# Fitting a minibinder to a Nocardiaceae tail terminator

This site on a Nocardiaceae tail terminator poses a problem of mixed chemistry. Greasy and aromatic side chains lie among charges, glutamines and exposed backbone, so a binder has to cover nonpolar surface without leaving polar groups stranded.

Target sequence: MVDFPDWYQGSFEDAELLVMDLLQPHLDDITPQGTACTWLPDNYGDVLPIVRVYRQGGSLDYDQMMDAAQVQLGVIGRSREESWAVLGFCREILRAYKRGGTVLREDGVTKTHIHSCNEMIGPQQIPELNPDFRLVPATFEVVTRYPRGLPDYERVLKTP

Starting binder, 64 residues: RNYDEEEKMNIHLAMIQVSFMQFQANPGKFSGDFLREEMQRFLDQYPDNEEAKQVVEEMLAALQ

This is the structural model for those sequences.
Amino acid sequence: MVDFPDWYQGSFEDAELLVMDLLQPHLDDITPQGTACTWLPDNYGDVLPIVRVYRQGGSLDYDQMMDAAQVQLGVIGRSREESWAVLGFCREILRAYKRGGTVLREDGVTKTHIHSCNEMIGPQQIPELNPDFRLVPATFEVVTRYPRGLPDYERVLKTP
Amino acid sequence: RNYDEEEKMNIHLAMIQVSFMQFQANPGKFSGDFLREEMQRFLDQYPDNEEAKQVVEEMLAALQ
């Protein structure tokens, strides 16, 4: 845990955490219940299906103050069929945000806006190291704007 | 249902390999920096598996 100086009040959203907060409430509503994560937990077999959220890249557009994150979902179910079904569920959730929308964060109060969401690479069948073909990845571009209400850091840091 | 640690490790390794192939196919679109961070996370998590370590280290070396 890093403690930052008082002038620093945050920056662009963490795209992995944002996508996790978007997906988890809906994963809570499927049976068996799904779990979003950034790294498989020690007891991952007890919490299947899993949706692993991983940022593969993307870039900041400083002219428009947007972060275009490339986020991979790795879905692992109890079977190949479960994995593809859960990925389809997650795909429809993310497609609903194609033209943007608001995500209620984990605290149940904070709201973060997604500017747009588009599928970059559809579901793939990977043959190697994939136990029973149960891992199904797909990649999405998730774009967010710089949060409103942050200090003008250029002014703060360049004050004479 | 119990899944062993080797299966968990292999899932992480498979995801790294997919990301590596995607980066090699389109290095301007995907980030080598994020991939290196993911590879280092893997090495930190599985320090005692020499076979898996060697596979990741070979991919890491190929990133320049």

All structures and outcomes here come from computation, and none has been checked by experiment. Each candidate is built on the best design so far and compared with it. Edits are always to the binder, and target residues are marked as such.

## The first helix and the target's strand

The first candidate is K8→R/F34→L. K8, in the first helix, lies against target L40 and Y44 and forms a salt bridge with target D42. F34, in the second helix, covers target R55, Q56 and G57, with a backbone hydrogen bond to target Y54. The pair is predicted to be harmless but brings no gain, so it is not kept. R8 preserves the packing and salt bridge, as another long cation might, while L34 keeps the backbone bond and the R55 contact.

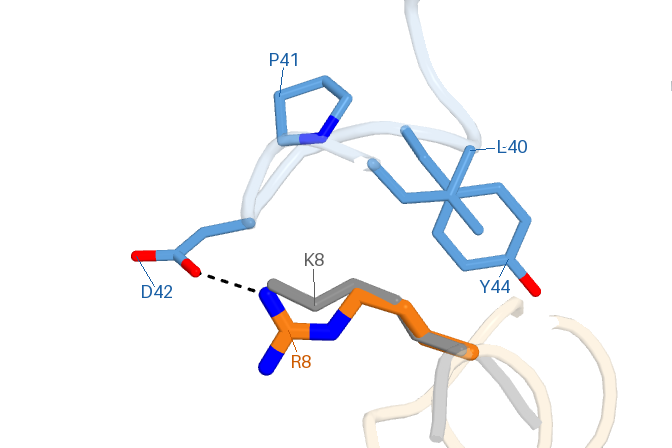
K8→R beside target L40, D42 and Y44, with the old side chain gray, the new one orange and target residues blue. Throughout, dashed lines are the polar contacts of just the one model drawn; some don't hold up in repeat predictions, and the text doesn't count them.

Next comes F34→L alone, replacing the ring over target R55 to G57. The prediction is again neutral, and F34 stays. Leucine gives up target Q56 and G57 at no evident cost, suggesting that the ring's extra reach matters little.

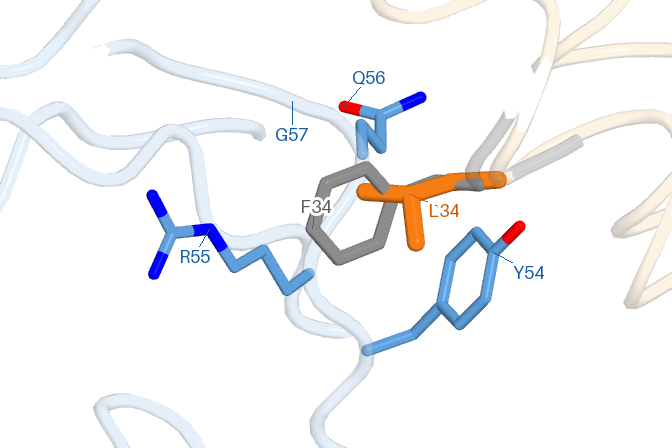
F34→L beside target Y54, R55, Q56 and G57.

In Q22→H/S31→N, the first-helix glutamine starts out hydrogen-bonded to target Q56 and Q124, and the loop serine pairs backbone to backbone with Q56. Together the edits are predicted to be helpful, and both carry forward. H22 retains the Q56 bond and packs against that residue and target I121, whereas N31 only grazes the strand. A ring that both packs and hydrogen-bonds may suit this mixed patch, though neither edit is tested alone.

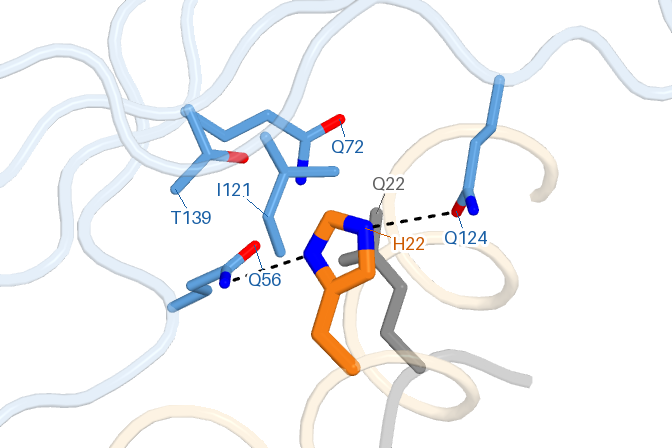
Q22→H among target Q56, Q72, I121 and Q124.

Y3→W/V18→A changes a tyrosine near the N-terminus, which brushes target Y44, G45 and D46, and a first-helix valine resting on target Q72 and I126. This is predicted to be very harmful and is discarded. No reliable binding geometry emerges, so tryptophan's bulk and alanine's lost packing are both only suspects.

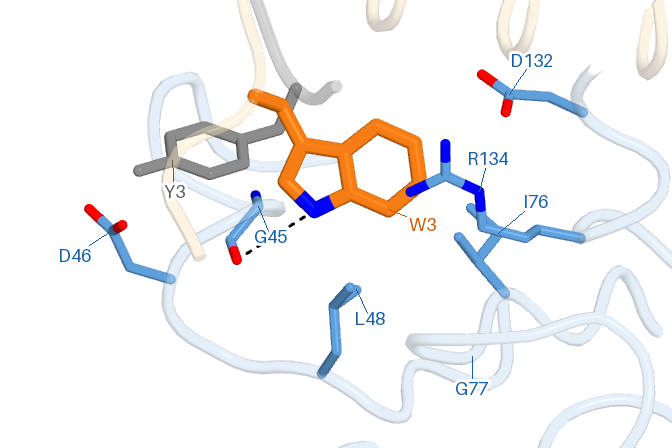
Y3→W near target G45, D46, L48 and R134.

S19→N alters a first-helix serine that touches target Q56 and hydrogen-bonds to it and to target Q72. The edit is predicted to be helpful and joins the best design so far. Asparagine keeps both bonds and also reaches target Y54, probably because its longer amide side chain spans this polar surface better.

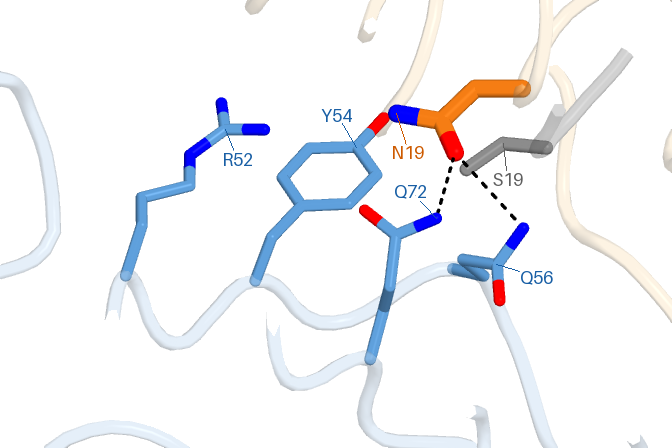
S19→N among target R52, Y54, Q56 and Q72.

## Along the first helix

E5→R reverses a charge at the start of the helix, where the glutamate has no lasting contact with the target. It is predicted to be harmful, so E5 remains. Arginine finds no steady partner either, despite target D42 nearby, and the contacts do not explain the loss.

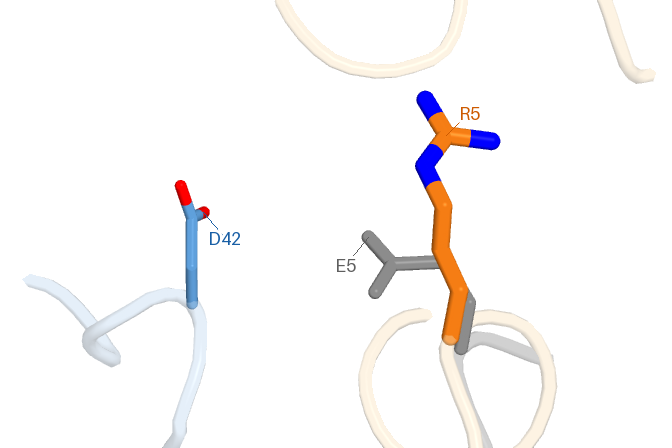
E5→R near target D42.

L13→P replaces a mid-helix leucine that leans on target L129. The predicted harm is large, and the edit is dropped. The binder has no dependable placement, plausibly because proline lacks the backbone NH that a helix needs and distorts it.

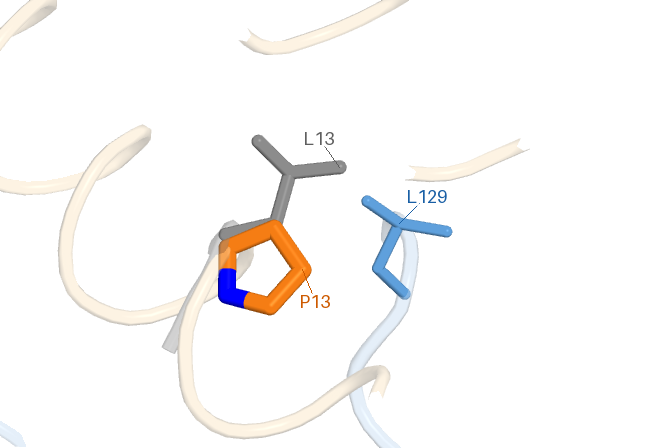
L13→P beside target L129.

In N10→I/N19→T, N10 touches target L129, while N19 packs on target Y54 and bonds to target Q56 and Q72. This candidate is predicted to be strongly harmful and goes no further. I10 still meets L129, and T19 keeps the Q72 bond but loses the Q56 bond and the Y54 contact. Those losses may contribute, as may placing β-branched residues in a helix, but the edits cannot be separated.

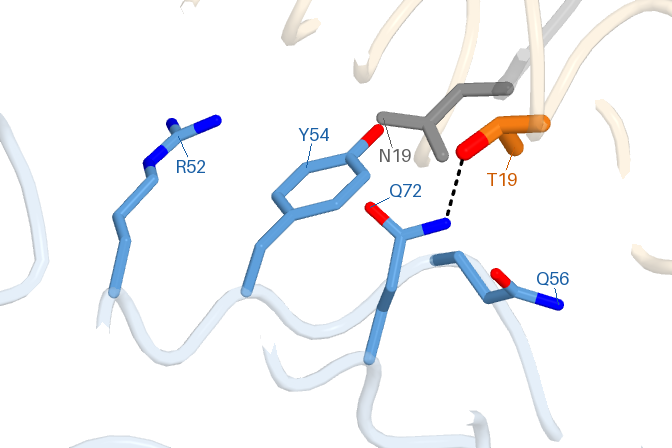
N19→T among target R52, Y54, Q56 and Q72.

D4→E/K8→N lengthens an aspartate that skims target Y44 and replaces the lysine spanning target L40, Y44 and D42. The prediction is severely harmful, and neither edit is kept. The complex cannot be modelled with confidence. Short, neutral asparagine cannot make the salt bridge, a plausible cause, though E4 may share the blame.

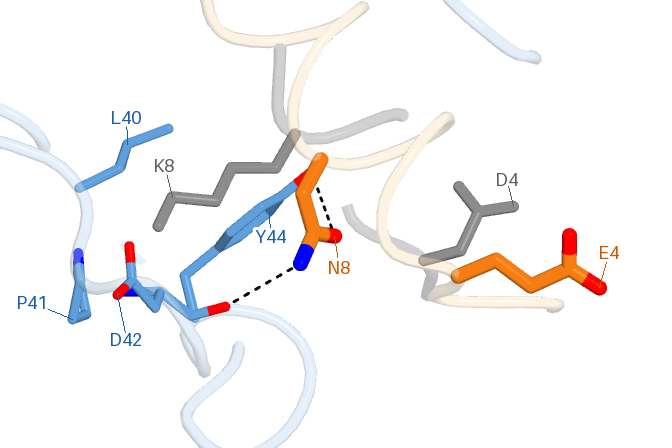
K8→N and D4→E, with target L40, P41, D42 and Y44.

## The second helix and connecting loop

F34→L returns, now alongside H22, N31 and N19, with the phenylalanine still lying over target R55 to G57. It is predicted to be harmless, with no benefit, and F34 is retained. As before, leucine holds the backbone bond to target Y54 and the R55 contact, which seem to be enough.

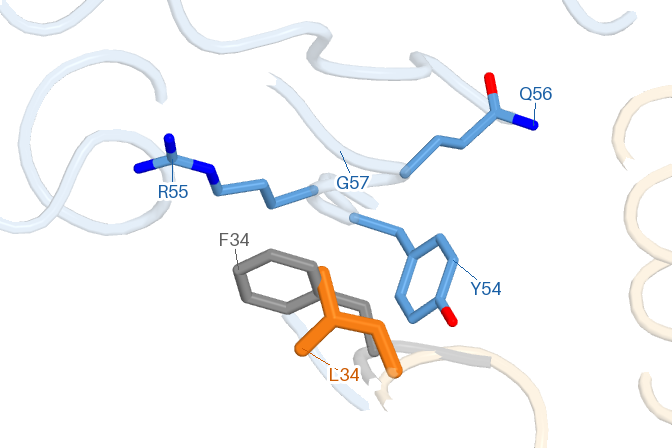
F34→L along target Y54 to G57.

K29→R/R41→S changes a loop lysine in faint contact with target G57, G58 and Q70, plus a second-helix arginine packed against target W39. Predicted to be very harmful, the pair is set aside. No trustworthy complex results. Serine would leave much of the tryptophan uncovered, but the effect of R29 is unknown.

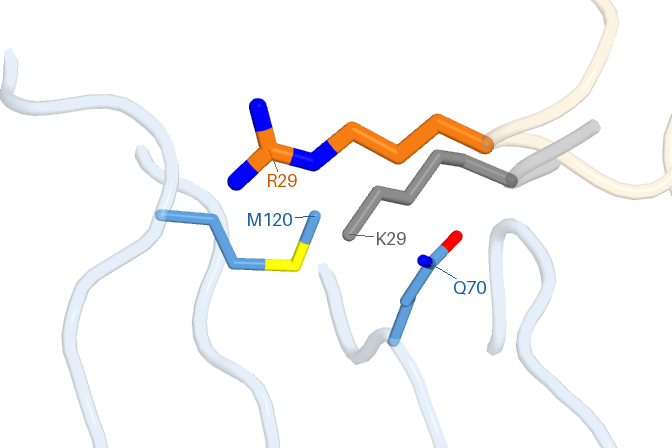
K29→R near target Q70 and M120.

## Nonpolar contacts of the first helix and loop

I11→L reshapes a first-helix side chain nestled among target L40, Y44, I76 and P131. This one is predicted to be helpful and is adopted. Leucine keeps L40, Y44 and I76 but leaves P131, while binder M15 shifts from target I76 to L40. The contacts show no obvious gain, so a better shape fit or leucine's stronger helix preference may be responsible.

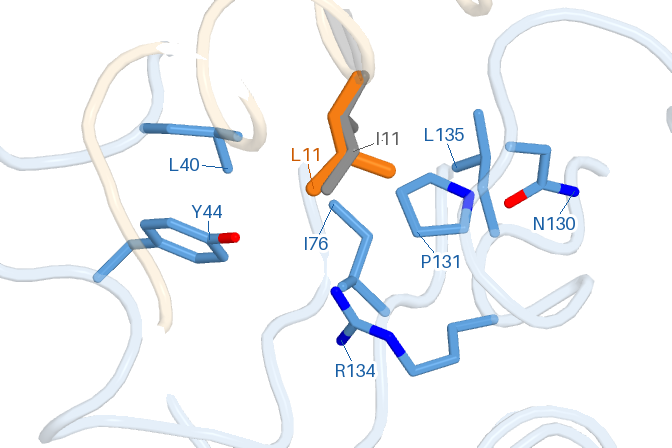
I11→L among target L40, Y44, I76, P131 and L135.

K8→A trims the lysine that lies along target L40 and Y44 and pairs with target D42. The change is predicted to be harmful, and lysine stays. Alanine reaches only Y44. Since arginine was tolerated, this position probably needs length for packing and a positive tip for D42.

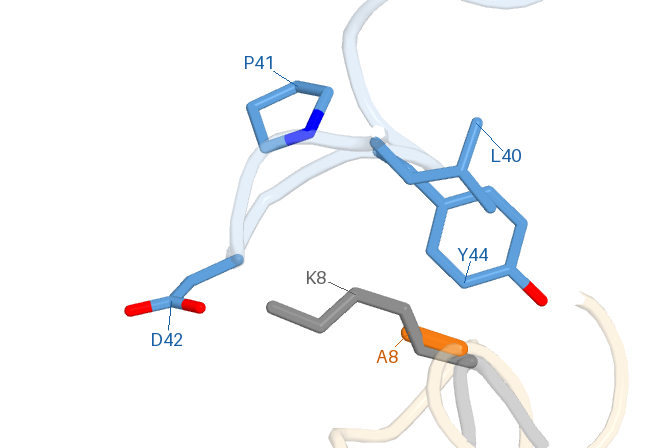
K8→A beside target L40, D42 and Y44.

F30→L swaps the loop ring that contacts target Q56, Q70, M120 and I121. It too is predicted to be harmful and is not retained. Leucine keeps the glutamines but misses M120 and I121, apparently too small to cover the nonpolar part of the patch.

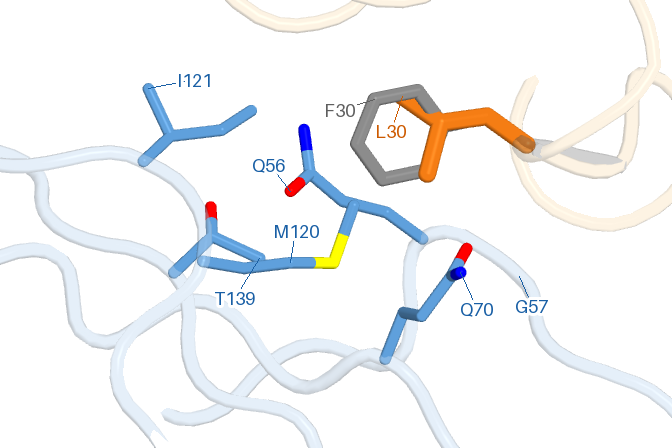
F30→L among target Q56, Q70, M120 and I121.

## Hydrogen bonds and the strand edge

H12→N/F34→L pairs the familiar edit over target R55 to G57 with one in the first helix, where H12 packs on target W39 and L40 and bonds to the L40 backbone. The combination is predicted to be harmful and is dropped. N12 hardly reaches L40, losing both the bond and W39, while L34 behaves as before. Because F34→L was neutral on earlier designs, losing the histidine is the likelier cause.

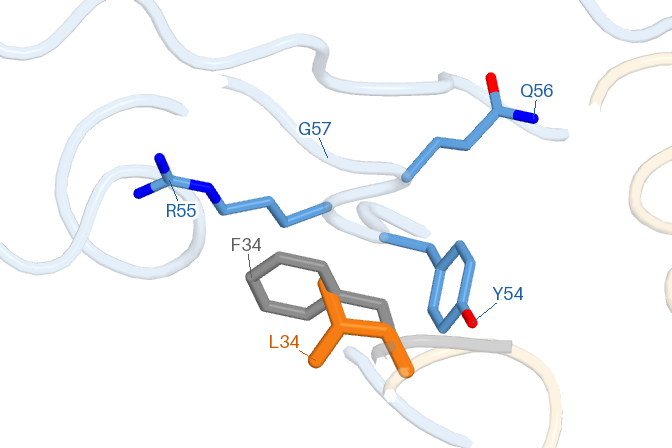
F34→L next to target Y54, R55, Q56 and G57.

N19→S restores the original serine in place of the asparagine touching target Y54, Q56 and Q72. The reversal is predicted to be harmful, so N19 remains. Serine still bonds to both glutamines but loses Y54, supporting the idea that asparagine's advantage lies in its reach.

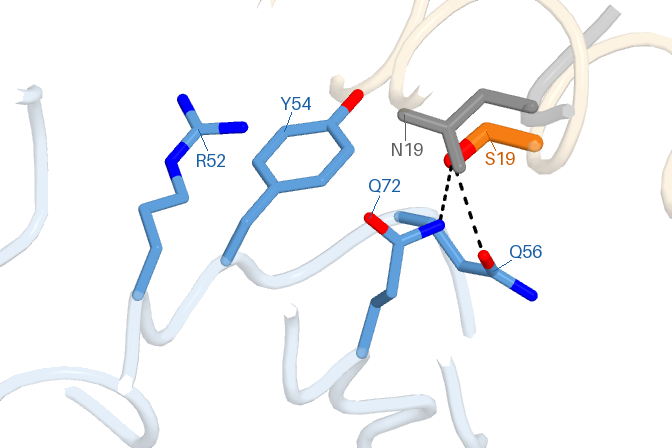
N19→S among target R52, Y54, Q56 and Q72.

K29→I/N31→S changes the loop, where K29 now rests on target M120 and N31 pairs backbone to backbone with target Q56. The two are predicted to be helpful together, and both are kept. I29 packs on target Q70, and S31 maintains the backbone pairing. A compact nonpolar residue may settle here better than lysine, but the serine could also contribute.

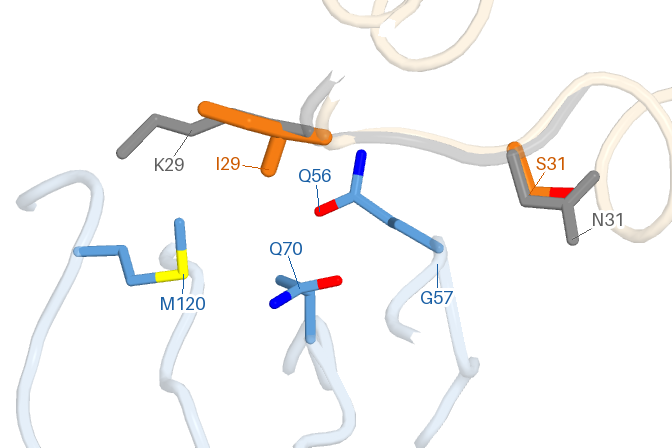
K29→I and N31→S, with target Q56, G57, Q70 and M120.

## The complete interface

That last candidate is the best overall. It carries I11→L/S19→N/Q22→H/K29→I, with position 31 back to serine, and its confidently modelled interface is predicted to be far better than the starting one.

Final binder: RNYDEEEKMNLHLAMIQVNFMHFQANPGIFSGDFLREEMQRFLDQYPDNEEAKQVVEEMLAALQ

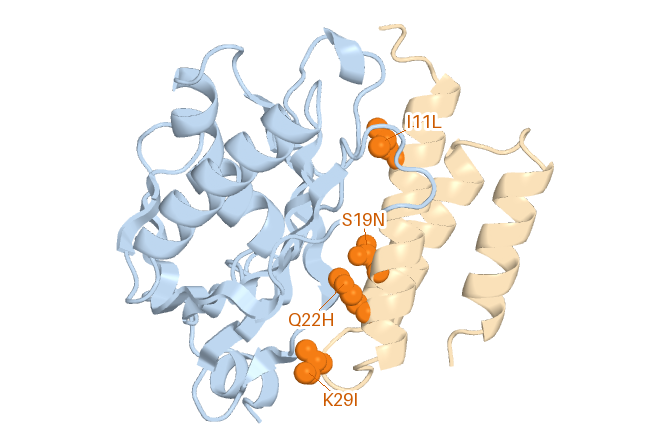
The whole final complex, with the target pale blue, the binder pale orange and side chains that differ from the start as orange spheres.

Around target L40, Y44 and I76, the predictions favor leucine at binder position 11, flanked by a long cation at 8 for target D42 and histidine at 12 for target W39 and the L40 backbone. Around target Y54, Q56 and Q72, they favor polar side chains that also pack: asparagine at 19 and, with less direct evidence, histidine at 22.

In the binder's loop, they favor phenylalanine at 30 to reach target I121, and isoleucine at 29 together with serine at 31, whose backbone pairs with target Q56. Position 34 accepts phenylalanine or leucine.

The predictions argue against proline in the first helix, arginine at 5, and smaller side chains at 8, 19, 30 and probably 12. Shortening binder V18 or R41 also looks risky, although each was changed only alongside another edit.